# Designing a nanobody against a Xanthomonas WGR domain

A phenylalanine in a loop of the target, a WGR domain-containing protein from Xanthomonas, is the landmark of this site, with a charged helix alongside. All structures and binding effects described here are computed, and none is measured.

Target sequence: MALHVEESGFRIEVSSAQSSDGWRSMVVAYEVGGPRAFGPLQSVPFPSREEAESGALELIREKILSRGASG

Starting nanobody: QVKLEESGGGLVQAGRSLRLSCAASEHLSNLLSMGWFRQAPGKERESVAVITRSGSITSYADSVKGRFTISRDNAKKTLYLQMNSLKPEDTAVYYCAAPRDVPYGIESWGQGTQVTVSS

Co-folded model of the target and the binder:
Amino acid sequence: MALHVEESGFRIEVSSAQSSDGWRSMVVAYEVGGPRAFGPLQSVPFPSREEAESGALELIREKILSRGASG
Amino acid sequence: QVKLEESGGGLVQAGRSLRLSCAASEHLSNLLSMGWFRQAPGKERESVAVITRSGSITSYADSVKGRFTISRDNAKKTLYLQMNSLKPEDTAVYYCAAPRDVPYGIESWGQGTQVTVSS
């Protein structure tokens, strides 16, 4: 199941899959109405799905803030 | 590719503690989430503990919650796993892993360090 979030002018997609060693999340950000801006970023497998998804969101938000803050 | 090297394993009695270290060849800020995994004989590898780049999120397998603590020191390029109250069922080869901040990169894994807990 994939999560879709729009914030700060970006559309963020997070997808997660369970493997034998944990939950792996992948995250991509697109400019709304535009091209892919960040990602794909992929985590190591987490012990839980919810924390994997939260971690992926944190990573892509860091990328978004870094671009905006430093210009 | 980032190189990862685990250390700190050994033979210990149940109830004792060990601290594992994972040294990286590059600054950890170039790595995304990092984690510790373990594989016991005859079992599949499992995720033990994961920490995000900022450290704001940590995640633990149910079997180690309250006993193990993951941390990272970006300045020293090192990931740690503090293992307290060790049990024989914690016996395994422990690996650290990290993905890189690059497209389509797969995570890098260390060679592993053996932890053996005797009763």

Numbering runs sequentially along each chain, without an antibody scheme. The phenylalanine is target Phe46, and the helix runs through Glu51, Glu58 and Lys63. Each variant is built on and compared with the reference, the best design so far.

## Tyrosine in place of Ile57

What does tyrosine do at this CDR2 position? The variant is predicted to bind better and becomes the reference. Isoleucine touches only target Ser54, whereas tyrosine also lies against Phe46, Gly55 and Glu58 and hydrogen-bonds to the Glu51 backbone. Its ring probably helps by spanning loop and helix, where glycine leaves room.

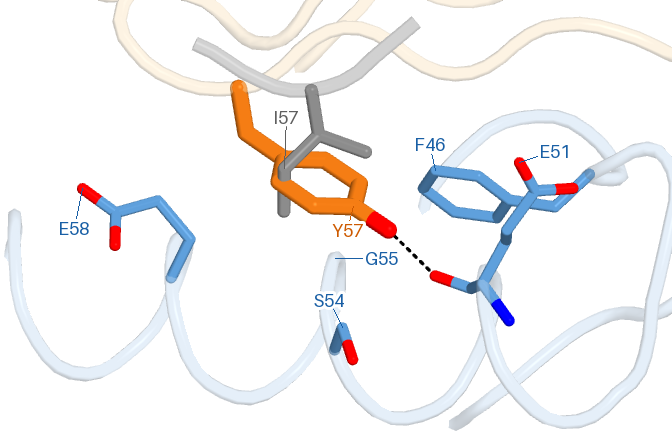
Tyrosine in place of Ile57 near target Phe46, Glu51 and Gly55, with the old side chain gray, the new one orange and target residues blue. Dashes in these pictures mark polar contacts in a single prediction; some don't hold up in repeat predictions, and the text doesn't count them.

## Phenylalanine in place of Ser33

How does phenylalanine fare here in CDR1? Predicted binding is weaker, so the reference stays. Serine hydrogen-bonds to target Ser43 and the Val44 backbone; the ring instead contacts those residues plus Leu41, Phe46 and Leu59. In this setting, the added packing may not repay the lost bonds.

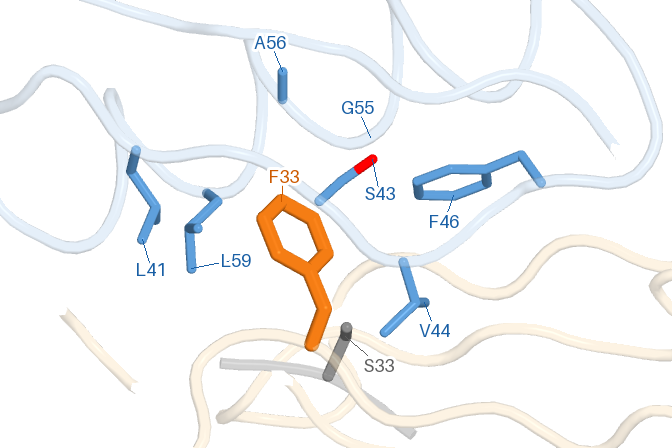
Phenylalanine in place of Ser33, with target Ser43, Val44, Phe46 and Leu59.

## Phenylalanine in place of Ala97

What follows from phenylalanine at the base of CDR3? The variant is predicted to bind far worse and is dropped. Alanine only grazes target Val44, and with the ring no reliable complex emerges. Crowding is a plausible cause.

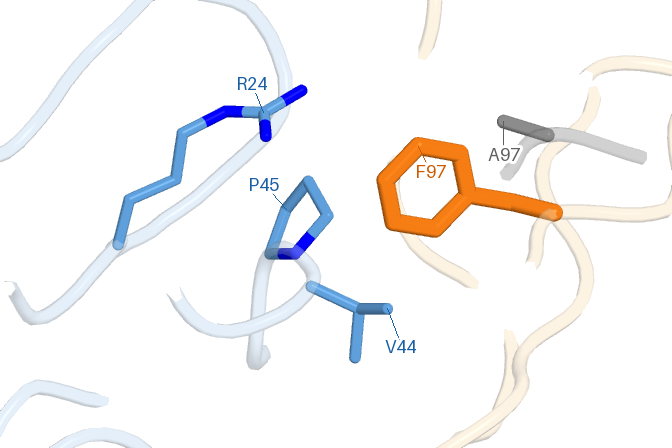
Phenylalanine in place of Ala97, with target Arg24, Val44 and Pro45.

## Asparagine in place of Ser59

Can asparagine stand in for this CDR2 serine? Predicted binding is far weaker, and serine stays. It rests against target Glu51, so the longer amide may fit poorly, but the variant's placement is too uncertain to tell.

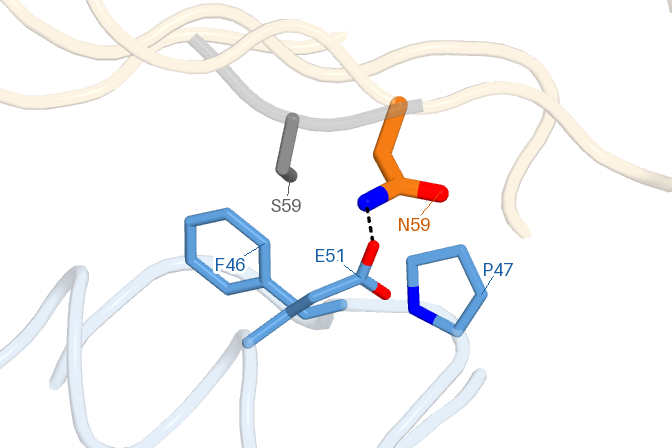
Asparagine in place of Ser59, with target Phe46, Pro47 and Glu51.

## Phenylalanine in place of Ser54

Does phenylalanine at this CDR2 position matter? Predicted binding is about the same, and the reference stands. The ring keeps serine's contact with target Glu62 but loses its hydrogen bond, which therefore seems dispensable.

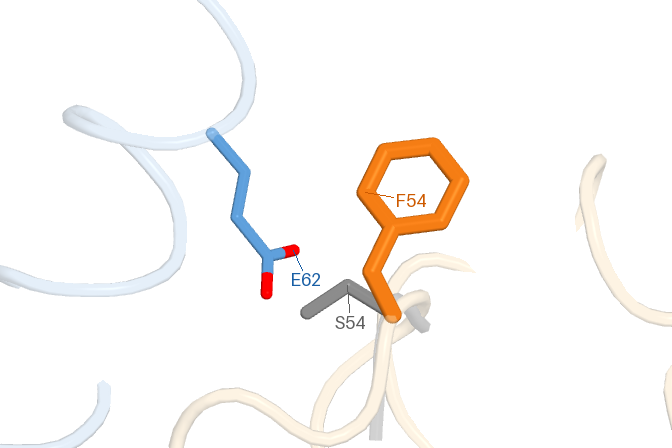
Phenylalanine in place of binder Ser54, with target Glu62.

## Threonine in place of Pro99

What does threonine bring to CDR3? This variant is predicted to bind better and takes over as the reference. Proline merely brushes target Gln42 and Val44. Threonine sits against both, touches Ser43 and hydrogen-bonds to the Gln42 backbone, while binder Asp101 gains a salt bridge to target Lys63. Replacing rigid proline may let CDR3 settle closer to the target loop.

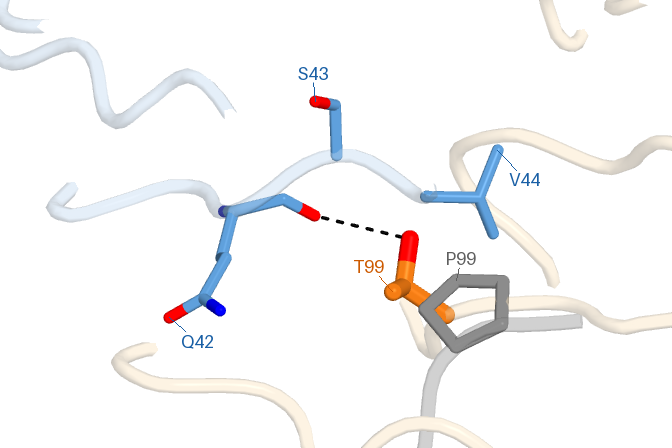
Threonine in place of Pro99, with target Gln42, Ser43 and Val44.

## Arginine in place of Ser56

How does arginine in CDR2 compare? Predicted binding hardly changes, so serine remains. Its hydrogen bond to target Glu58 gives way to a glancing contact, with no salt bridge despite the opposite charges.

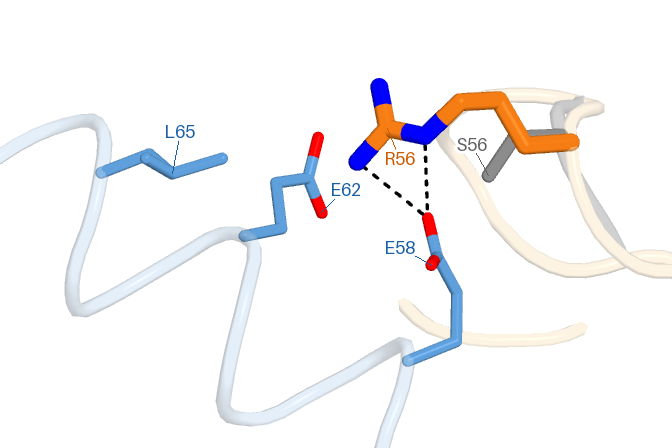
Arginine in place of Ser56, with target Glu58 and Glu62.

## Histidine in place of Arg53

What happens with histidine here in CDR2? The variant is predicted to bind about as well and is not kept. Arginine pairs with target Glu62 but also lies near positive Lys63, while histidine just skims Leu59. Losing an attraction and a repulsion together may even out.

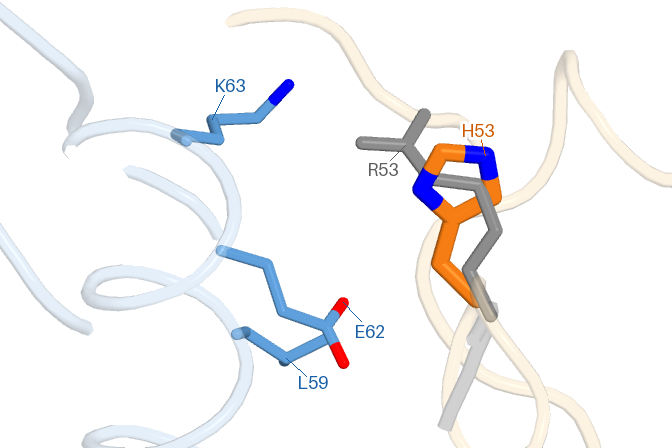
Histidine in place of Arg53, with target Leu59, Glu62 and Lys63.

## Glu54, Thr59, Leu103 and Met107

What comes of glutamate in place of Ser54, threonine in place of Ser59, leucine in place of Pro103 and methionine in place of Glu107? Predicted binding is weaker, and none is carried forward. In CDR2, Thr59 adds contact with target Phe46, but Glu54 finds no stable partner and may be repelled by the acidic helix. In CDR3, Leu103 leans on target Pro40, and Met107 trades the Arg24 salt bridge for packing that extends to Val44 and Pro45. No single substitution can be blamed.

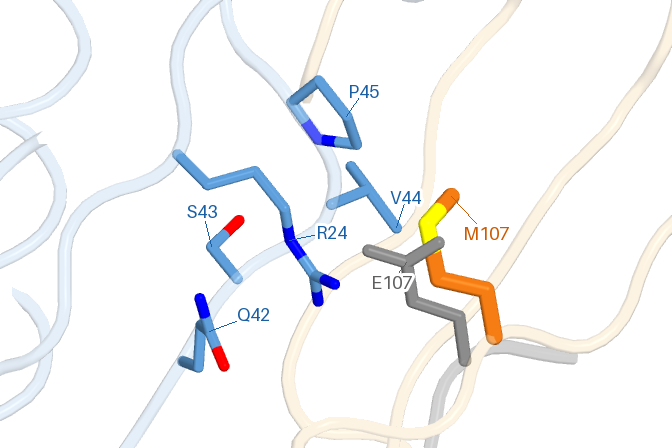
Methionine in place of Glu107, with target Arg24, Val44 and Pro45.

## Tryptophan in place of Thr99

What difference does tryptophan make in CDR3? Predicted binding holds level, and threonine stays. Tryptophan still meets target Gln42 and Ser43 but loses Val44 and the backbone hydrogen bond. That bond alone is thus unlikely to explain threonine's advantage over proline.

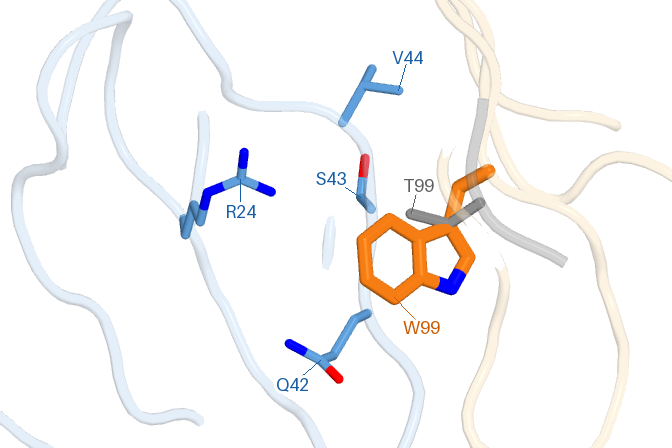
Tryptophan in place of Thr99, with target Gln42, Ser43 and Val44.

## Tryptophan in place of Gly105

And tryptophan further along CDR3? The reference stays, with predicted binding essentially unchanged. Glycine scarcely reaches target Gln42, and the large ring makes no lasting contact, so its bulk appears to go unused.

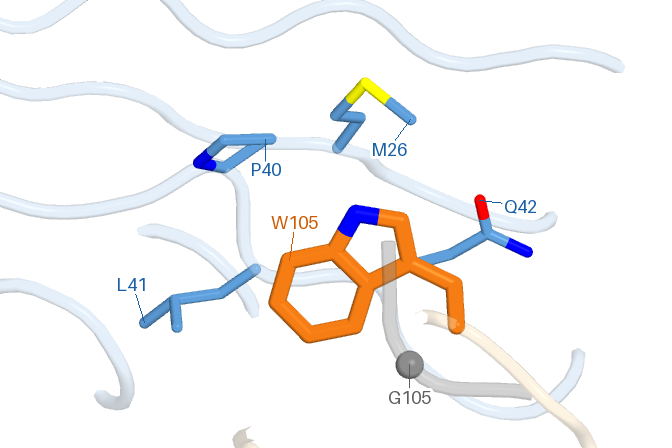
Tryptophan in place of Gly105, with target Pro40 and Gln42.

## Leucine in place of Tyr104

How does leucine serve at this CDR3 position? It is predicted to bind much like the reference, which is retained. Tyrosine contacts target Met26 and Pro40, with a backbone hydrogen bond to the latter; leucine only brushes Gln42. These contacts seem to contribute little.

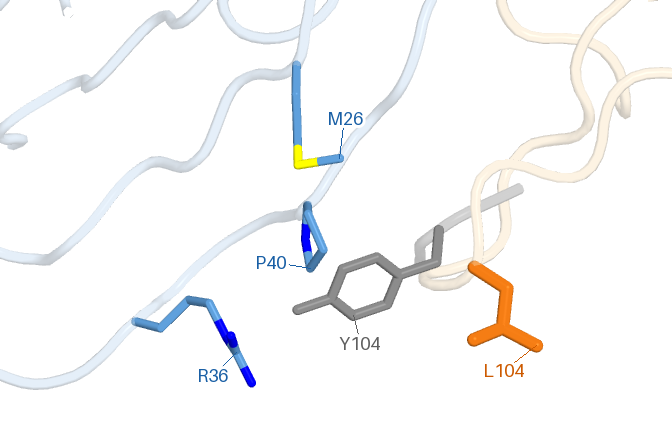
Leucine in place of Tyr104, with target Met26 and Pro40.

## Histidine in place of Ser56

Does histidine in CDR2 shift anything? Predicted binding is again similar, and serine remains. Like arginine, histidine exchanges the hydrogen bond to target Glu58 for a faint touch, suggesting a tolerant position.

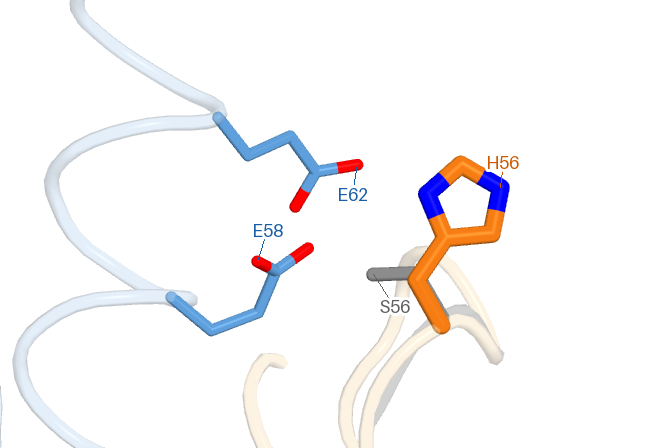
Histidine in place of Ser56, with target Glu58 and Glu62.

## Ile50, Phe54, Phe59 and Val99

What about isoleucine in place of Val50, phenylalanine in place of both Ser54 and Ser59, and valine in place of Thr99? The combination is predicted to bind worse and is set aside. Ile50 keeps target Val44 and Phe46, Phe54 meets Glu62, and Phe59 spreads onto Phe46 and Pro47. Val99 loses the hydrogen bond to target Gln42, and framework Ser47 loses its backbone bond to target Asp21. Phe54 was neutral alone earlier, which points tentatively to the other substitutions.

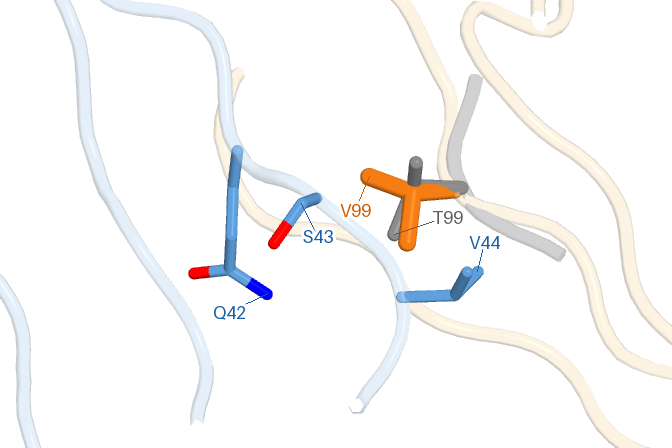
Valine in place of Thr99, with target Gln42, Ser43 and Val44.

## Phe33, Ile98, Thr102 and Ile107

What results from phenylalanine in place of Ser33, isoleucine in place of both Ala98 and Glu107, and threonine in place of Val102? Predicted binding is stronger, and all four enter the reference. Phe33 gives up a hydrogen bond to the target's Val44 backbone but nestles among Gln42, Ser43, Val44, Phe46, Gly55 and Leu59. Ile107 swaps the salt bridge with target Arg24 for packing on Arg24 and Pro45. Ile98 barely reaches the target, and Thr102 makes no steady contact.

Alone, in a design that still had Pro99, Phe33 weakened predicted binding. Its value may depend on its surroundings, and the gain here belongs to the group.

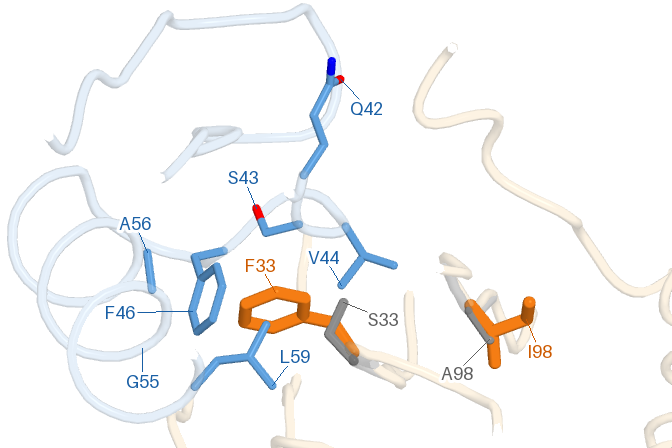
Phenylalanine in place of Ser33 and isoleucine in place of Ala98, with target Val44, Phe46, Gly55 and Leu59.

## Asn33, Tyr50, Ser57 and Asp107

What is the effect of asparagine in place of Phe33, tyrosine in place of Val50, serine in place of Tyr57 and aspartate in place of Ile107? The variant is predicted to bind far worse and is discarded. No dependable complex is modelled. Binder positions 33, 50 and 57 all contact target Phe46 in the reference, so disrupting that cluster is a likely cause, though the effects cannot be separated.

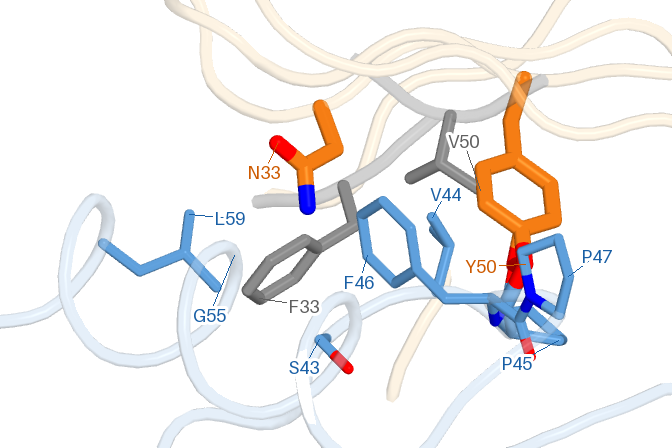
Asparagine in place of Phe33 and tyrosine in place of Val50, with target Val44, Phe46 and Leu59.

## Tryptophan in place of Leu32

How does tryptophan fare in CDR1? Predicted binding is weaker, so leucine stays. Tryptophan retains target Leu41 and Leu59 and adds Lys63, but binder Thr99 loses its packing against target Gln42 and Ser43. The larger ring may nudge CDR3 out of position.

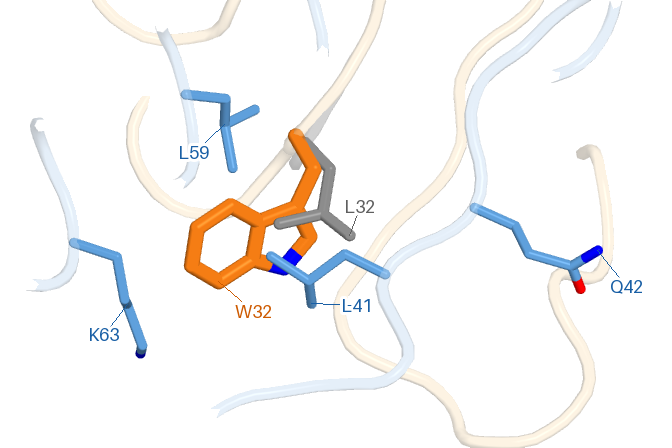
Tryptophan in place of Leu32, with target Leu41, Gln42, Leu59 and Lys63.

## What this target wants from a binder

The best design carries Phe33, Tyr57, Ile98, Thr99, Thr102 and Ile107. It is predicted to bind far better than the starting nanobody, with a confidently modelled interface.

Final sequence: QVKLEESGGGLVQAGRSLRLSCAASEHLSNLLFMGWFRQAPGKERESVAVITRSGSYTSYADSVKGRFTISRDNAKKTLYLQMNSLKPEDTAVYYCAITRDTPYGIISWGQGTQVTVSS

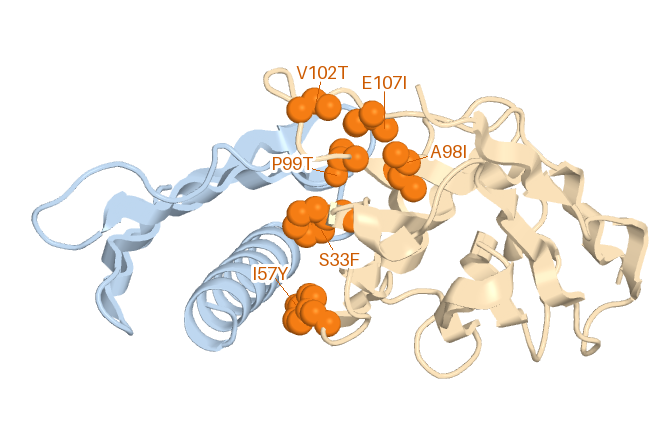
The final complex, with the target pale blue, the binder pale orange and side chains that differ from the start as orange spheres.

The predictions favor covering target Val44, Phe46 and the neighboring helix with binder Tyr57, a compact Val50 and, in the right company, Phe33. At 99 they favor threonine against target Gln42 and Ser43, though tryptophan does about as well. Leucine suits 32, and Ile107 is supported only as part of a group. Framework Phe37, Arg45 and Ser47 engage target Asp21 and the Val44 to Pro47 stretch, but remain untested by substitution.

Single substitutions at binder 53, 54, 56, 104 and 105 make little predicted difference. The predictions argue against added bulk at 32 and 97, asparagine at 59, where serine fares best, and dismantling the cluster around target Phe46.